Q: The target is a YdhG-like domain-containing protein from Pseudomonadota, possibly a single domain of it: MQDEIIERLKILVLSVEPNAGFVEKYGGVIVESIAGQPKSQFCGVFAYTSHVSLEFTHGAQLDDPDEILEGRGKRRRHIKLVGLSDIVEKRCEDFLSQAYRLTGFKTVSSDQLLKPG

The starting design is a helical minibinder of 75 residues: MESLRALLKKAEANENKAEKYAKIIIKRYGSIVRAFLKQRGLDPNDPLEAVKKMGGSEFIDELWSFVDNEEISDQ

The predicted pose of the binder on its target:
């Protein structure tokens, strides 16, 4: 179940940003909004004993009127996922989209893809 | 005396001293730090190596997330 949740979250990340990259780091998966650019890291996916955690580096800045995000630190927030339905019920796509926009990195346009280099 | 979360909060408020607070936490809450390191695939017997590799602020941020995820009490 945890592997399925992690794989579904990776697919969801790619639907938000097709250029996203995944880096295994410290027993987790770190998400770069632009693959190969460490400064673009904005969230991570970690397995705990009873759940998968989708963690947002600057989660405290996300719009969360229903108080779905958990965490008591100054910056990081997370969503605990115990089954696939939690991904939709806890609005993971919305929070991922917000976190991606917060990074200031954007999907490369068709015109930019035609540029040399 | 001070709870783990109070020390984490002080470390966040004083980022230039994050490594100092990390060392205090390692001394006082060693079993929790070892569990965190095991979960991250790091050497639980060398927490200072982890602080060196991650940097003080990142160590504090990630440890706090672990504490919140595992719902470790302030008691």
């Amino acid at each position: 179940m945890q592997d399925e949740i992690i794989e579904r979250l990776k697919i969801l990340v790619l639907s938000v940003e097709p250029n996203a990259g995944f880096v295994e780091k410290y027993g987790g998966v770190i998400v770069e909004s632009i693959a190969g650019q460490p400064k673009s890291q904005f969230c991570g996916v970690f397995a705990y004993t009873s759940h998968v955690s989708l963690e947002f580096t600057h989660g405290a800045q996300l719009d969360d009127p229903d108080e779905i995000l958990e965490g008591r630190g100054k910056r990081r927030r997370h969503i605990k996922l115990v089954g696939l339905s939690d991904i939709v019920e806890k609005r993971c796509e919305d929070f991922l989209s917000q976190a991606y926009r917060l990074t200031g990195f954007k999907t490369v346009s068709s015109d930019q893809l035609l540029k040399p280099g | 005396m001070e709870s783990l979360r109070a020390l984490l909060k002080k470390a966040e408020a004083n980022e230039n001293k994050a490594e100092k607070y990390a060392k205090i936490i390692i001394k006082r809450y060693g079993s929790i730090v070892r569990a965190f390191l095991k979960q991250r695939g790091l050497d639980p017997n060398d927490p200072l190596e982890a602080v060196k590799k991650m940097g003080g602020s990142e160590f504090i941020d990630e440890l706090w997330s672990f504490v919140d995820n595992e719902e470790i009490s302030d008691q």

How does it sit?

A: Every structure and outcome here is computed, with no measurement behind it. The binder's fifth helix lies across the target's strands and loops, with Asn69 hydrogen bonding to target Tyr48, His51, Ser53 and Glu55. The binder's Glu12, Glu15, Asp61, Trp64 and Asp68 meet the basic target loop from Gly71 to Arg76, while its Gln39, Arg40, Leu42 and Met54 cover the area around target Tyr26, Phe46 and Tyr48. This design is the first reference, and each round is compared with the best design so far.

Q: Binder Met54, in the fourth helix, rests against target Tyr26. Is the Met54Leu version a better binder than the reference?

A: No, they are predicted to be on par, so the reference stays. Leucine makes no lasting contact, and binder Leu42 also leaves Tyr26, which suggests that these hydrophobic contacts contribute little.

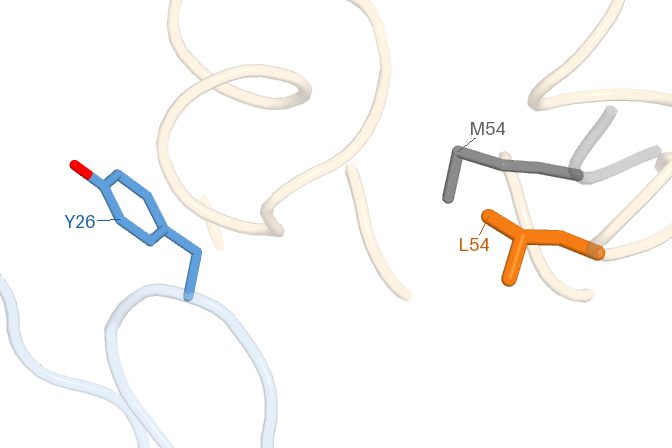
Met54Leu near target Tyr26, with the old side chain gray, the new one orange and target residues blue. These views use one predicted model apiece and draw its polar contacts as dashes; a bond that most other predictions lack is treated as absent in the text.

Q: Binder Glu62, in the fifth helix, just grazes target Arg76. Does Glu62Lys make a better or a worse binder?

A: Neither; predicted binding stays comparable, and Glu62 remains. Lysine reaches target Phe46, and binder Glu70 gains hydrogen bonds to target Thr49, but binder Asp68 and Asn69 lose their contacts with target Gly71 and Lys80, respectively. The changes may cancel out.

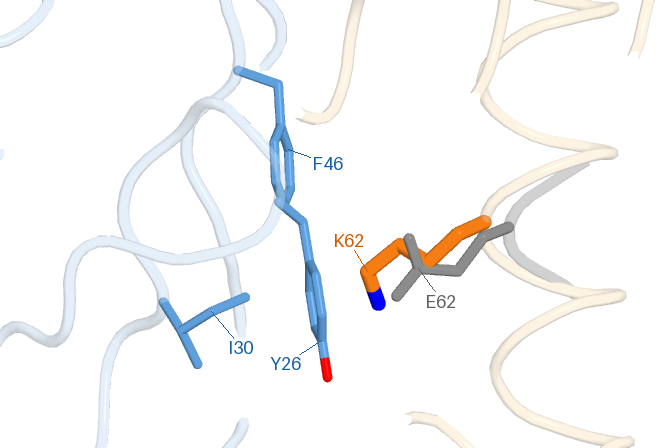
Glu62Lys with target Tyr26, Ile30 and Phe46.

Q: Binder Arg40, in the third helix, lies against target Tyr26 and Phe46, hydrogen bonds to Tyr48 and pairs its backbone with that of Gly27. Hypothetically, would Arg40His make binding worse or better?

A: Neither, by the prediction, and the reference stands. The shorter histidine keeps only the Tyr26 contact. Binder Glu70 picks up hydrogen bonds to target Thr49, which may compensate.

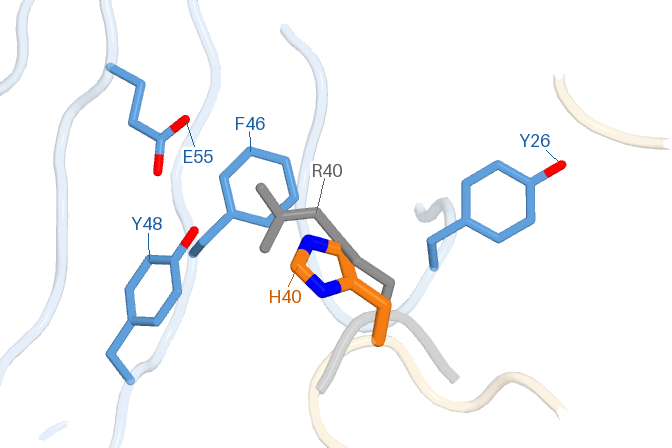
Arg40His with target Tyr26, Phe46, Tyr48 and Glu55.

Q: Besides its side-chain hydrogen bonds, binder Asn69 touches target Tyr48 and His78 and bonds to Lys80 through its backbone. Does Asn69His damage the interface?

A: Yes, predicted binding suffers greatly, so it is dropped. The binder can no longer be placed reliably on the target. Asparagine's compact amide both donates and accepts hydrogen bonds, and a bulkier ring probably cannot meet the same partners.

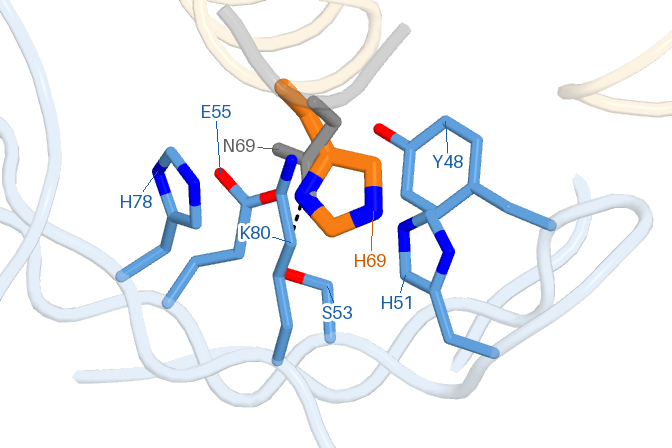
Asn69His with target Tyr48, His51, Ser53, Glu55, His78 and Lys80.

Q: Binder Phe66, in the fifth helix, leans on target Tyr48. Is Phe66Ser a gain, a loss or a wash?

A: A large predicted loss, and Phe66 stays. The binding arrangement becomes uncertain. Serine is too small and polar to replace a ring against Tyr48, and the phenylalanine may also support the binder's own fold.

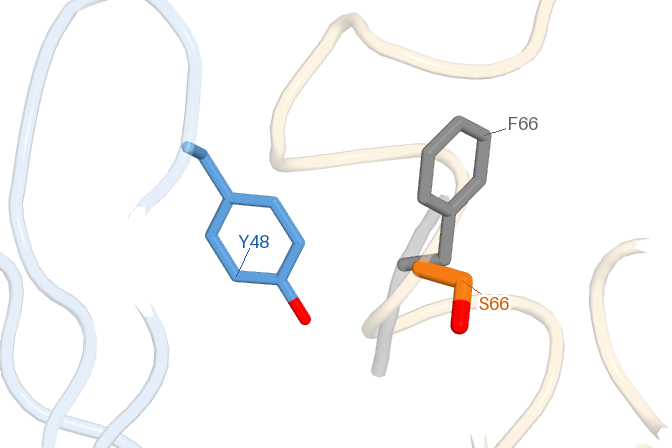
Phe66Ser beside target Tyr48.

Q: Binder Arg5, in the first helix, touches target Arg72, bringing like charges together. Is Arg5Ser likely to make the binder stickier?

A: No, predicted binding is about unchanged, as is the reference. Serine hardly reaches Arg72, which now forms a salt bridge with binder Asp68. Relief from repulsion may be offset by the lost packing.

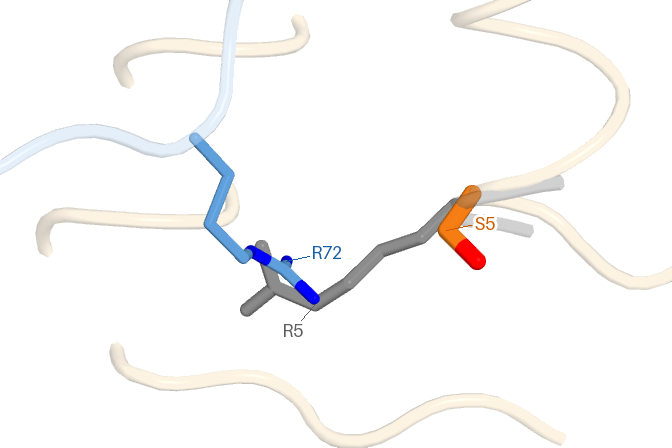
Arg5Ser beside target Arg72.

Q: Binder Lys53, in the fourth helix, has no persistent contact with the target. Does Lys53Leu give a better binder than the reference?

A: No, the predictions put them level, and it is not kept. Leucine also stays clear of the target, which probably explains the tie. Binder Glu58 gains packing and a hydrogen bond with target Tyr26, to no evident benefit.

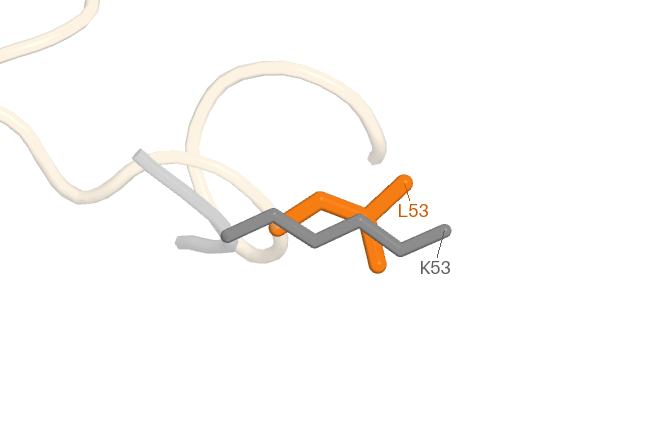
Lys53Leu, with no target residue close enough to draw.

Q: Back at binder Asn69, with its bonds to target Tyr48, His51, Ser53 and Glu55, does Asn69Glu make a better or a worse binder?

A: A far worse one in the prediction, so Asn69 stays. No dependable model of the complex emerges. Glutamate is longer, lacks the amide's hydrogen bond donor and would bring negative charge near target Glu55. Together with the histidine result, this suggests a site particular about both size and bonding pattern.

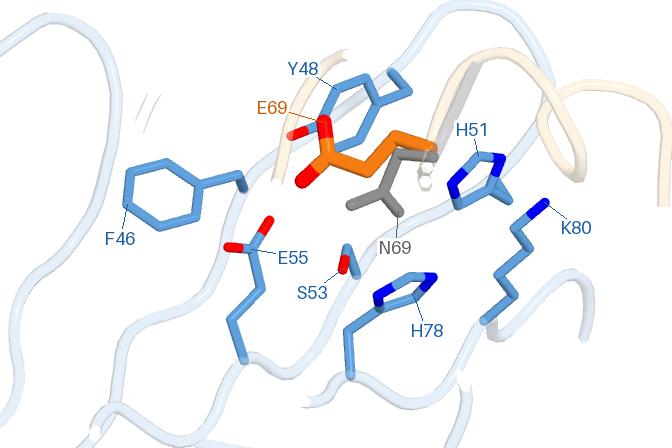
Asn69Glu laid onto the earlier design's pose, with target Phe46, Tyr48, His51, Ser53, Glu55, His78 and Lys80.

Q: Binder Glu58, early in the fifth helix, only brushes target Tyr26. Would Glu58Ala make binding worse or better?

A: Neither is expected, and the reference is unchanged. Alanine loses touch with the target, while binder Asn69 settles against target His51. The glutamate probably had little to give up.

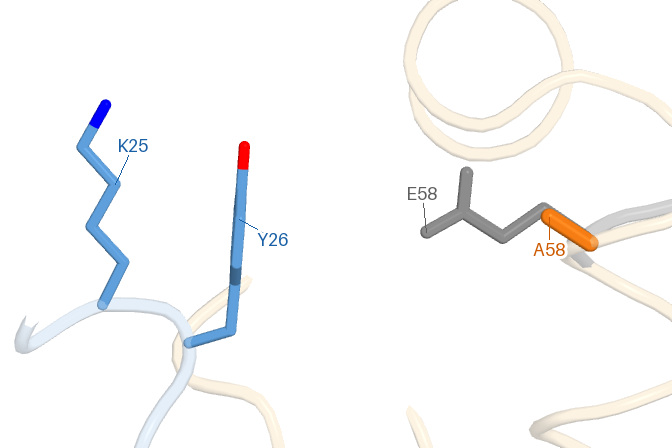
Glu58Ala near target Lys25 and Tyr26.

Q: Binder Glu70, at the end of the fifth helix, rests against target Tyr48. Does Glu70Asp harm the interface?

A: Yes, predicted binding suffers, so Glu70 stays. Aspartate has the same charge but is one methylene shorter and no longer holds contact with Tyr48. Reach therefore seems to matter, although aspartate is also less suited to a helix.

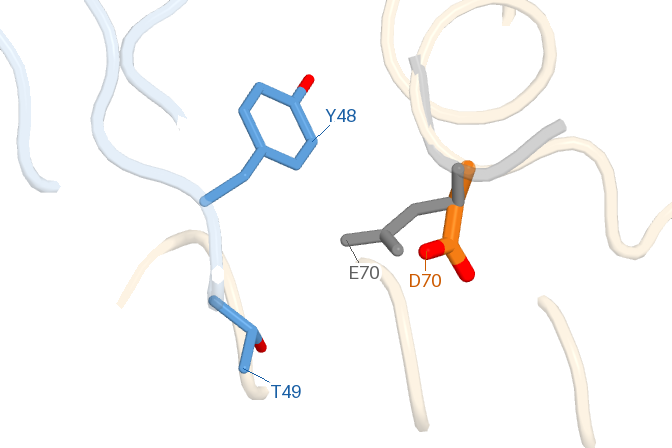
Glu70Asp near target Tyr48 and Thr49.

Q: Binder Glu62 still has only its faint contact with target Arg76. Is Glu62His a gain, a loss or a wash?

A: A predicted gain, and it becomes the reference. Histidine lies against both target Tyr26 and Phe46. Lysine also removed the negative charge and reached Phe46 without helping, so the benefit plausibly comes from a flat ring that suits this aromatic patch and engages Tyr26.

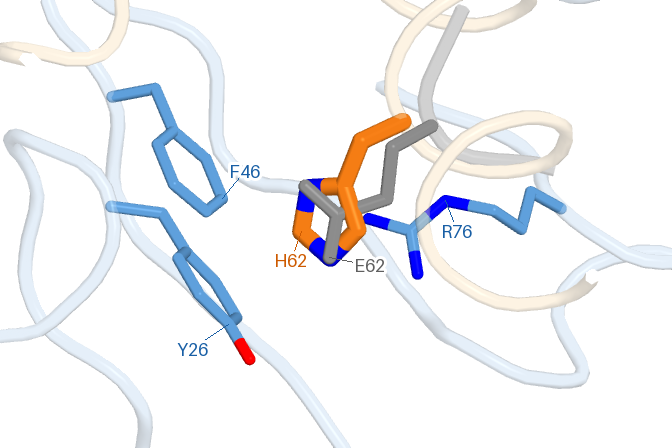
Glu62His with target Tyr26, Phe46 and Arg76.

Q: Binder Trp64, in the fifth helix, covers target Arg72 and Gly73. Is Trp64Tyr likely to make the binder stickier?

A: Yes, it is predicted to be stickier, and the reference is now Glu62His/Trp64Tyr. Tyrosine preserves the packing and adds a hydrogen bond to the Arg72 backbone. A ring tipped with a hydroxyl seems well matched to a glycine-rich loop whose backbone is exposed.

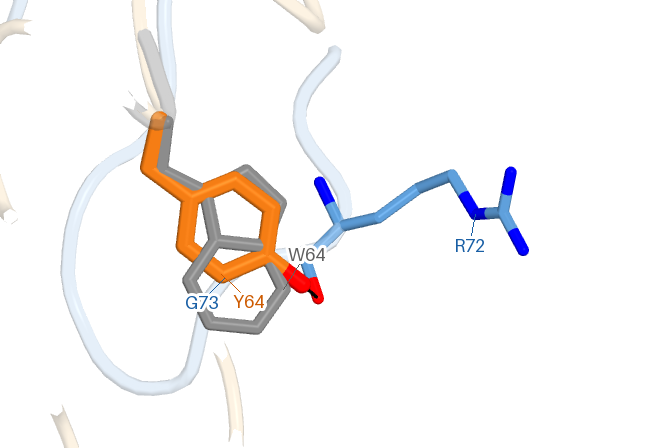
Trp64Tyr with target Arg72 and Gly73.

Q: Binder Asp68, one helical turn further on, touches target Gly71 and Arg72 and hydrogen bonds to the Arg72 backbone. Is the Asp68His version better than the reference?

A: No, it is predicted to be a poorer binder and is set aside. Histidine keeps the packing but not the hydrogen bond. Binder Tyr64 loses its bond to that backbone too, and binder Arg5 parts from Arg72. A small, negative hydrogen bond acceptor probably fits this basic loop better.

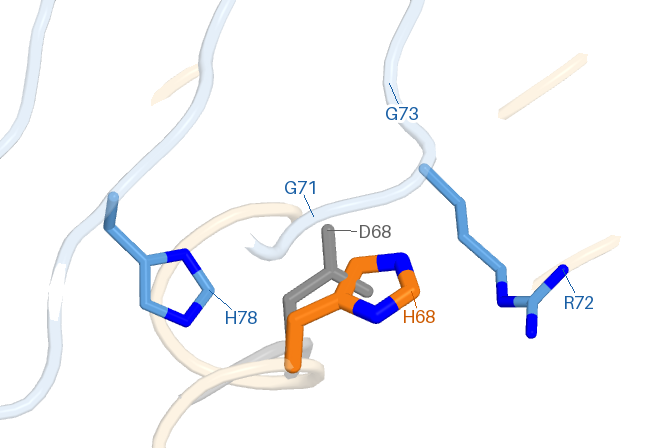
Asp68His with target Gly71, Arg72, Gly73 and His78.

Q: Binder Arg28, in the second helix, makes no regular contact with the target. Does Arg28Glu give a better or a worse binder?

A: Neither; modelled binding is comparable, and Arg28 remains. Glutamate makes no lasting contact either, so the charge reversal is probably too remote to matter.

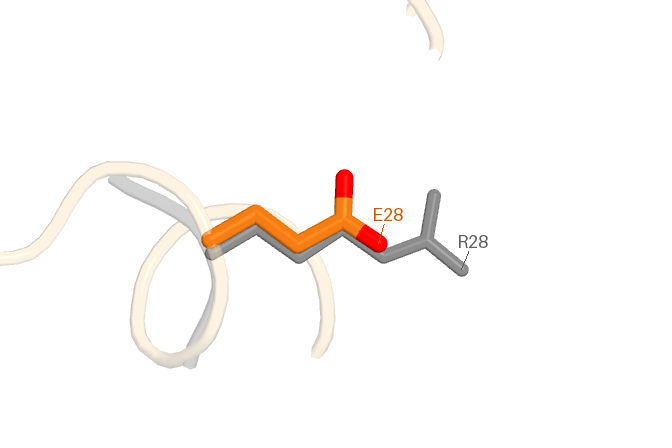
Arg28Glu, with no target residue near enough to show.

Q: Binder Ser57, near the start of the fifth helix, also has no sustained contact with the target. Would Ser57Val make binding worse or better?

A: Better, according to the prediction, and it joins the reference. Valine only skims target Arg75. Elsewhere, binder Glu15 gains a salt bridge with target Lys74, and binder Arg40 gains one with target Glu55 while nearing the like charge of Arg76. Binder His62 leaves target Phe46, and binder Ser65 loses its bond to target Arg76. Valine's own contact hardly explains the gain, which may come from a shift in how the binder sits.

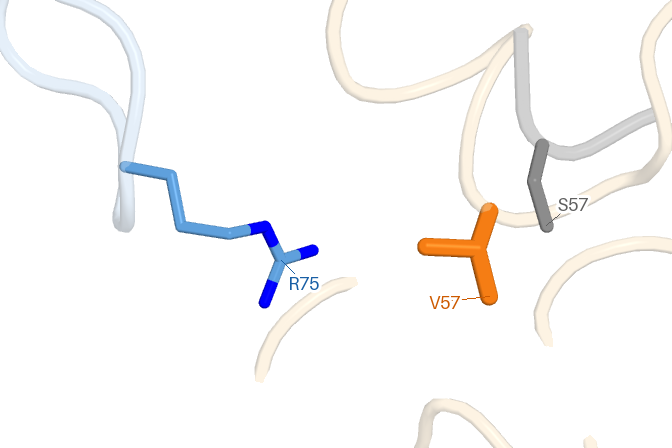
Ser57Val beside target Arg75.

Q: Binder Asp68 still lies against target Gly71 and Arg72, bonded to the latter's backbone. Does Asp68Lys damage the interface?

A: Yes, predicted binding suffers badly, and the reference stands. Lysine loses the packing and hydrogen bond and puts positive charge beside Arg72. Binder Arg40 also loses its bridge to target Glu55, and binder His62 leaves target Tyr26, though binder Ser65 regains its bond to target Arg76. Both replacements for Asp68 forfeit the backbone bond, and repulsion may explain why lysine costs more than histidine.

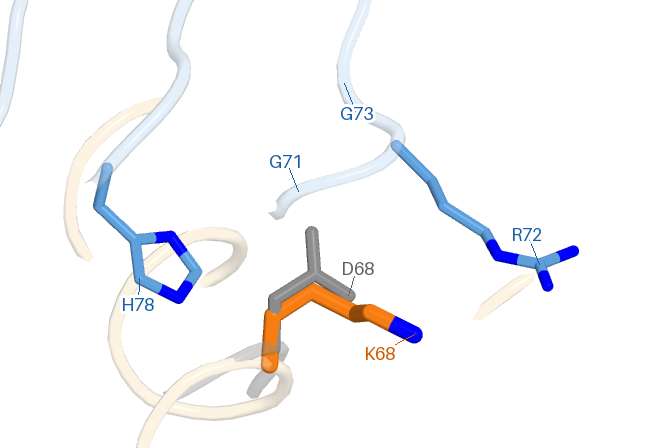
Asp68Lys with target Gly71, Arg72, Gly73 and His78.

Q: Which design is best overall?

A: Ser57Val/Glu62His/Trp64Tyr, which has a confidently modelled interface and is predicted to bind far better than the start. Its sequence is: MESLRALLKKAEANENKAEKYAKIIIKRYGSIVRAFLKQRGLDPNDPLEAVKKMGGVEFIDHLYSFVDNEEISDQ

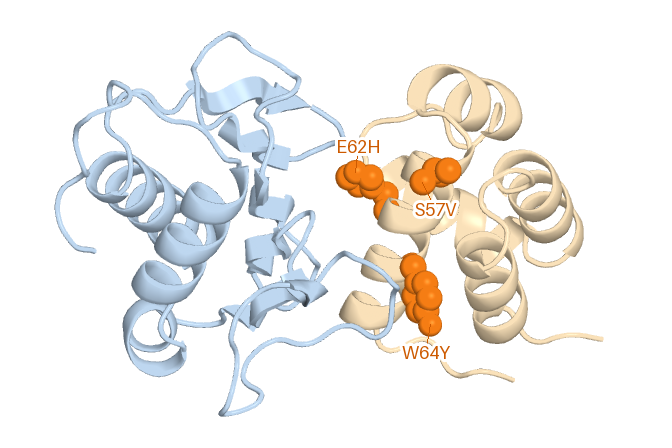
The final complex, with the target pale blue, the binder pale orange and the side chains that differ from the start as orange spheres.

Q: What does this target want from a binder?

A: The predictions favor an interface carried by the fifth helix. Binder position 69 suits asparagine, whose small amide bonds to target His51, Ser53 and Glu55, while the ring of binder Phe66 and the reach of binder Glu70 serve target Tyr48. Against the target's Arg72 loop, they favor tyrosine at 64 and aspartate at 68, both bonding to its backbone. Histidine at 62 suits target Tyr26, and valine at 57 helps, perhaps indirectly.

Binder positions 5, 28, 40, 53, 54 and 58 tolerate the substitutions tried without a predicted gain. The predictions argue against histidine or glutamate at 69, serine at 66, a shorter acid at 70, and replacing the aspartate at 68, above all with a positive charge beside target Arg72.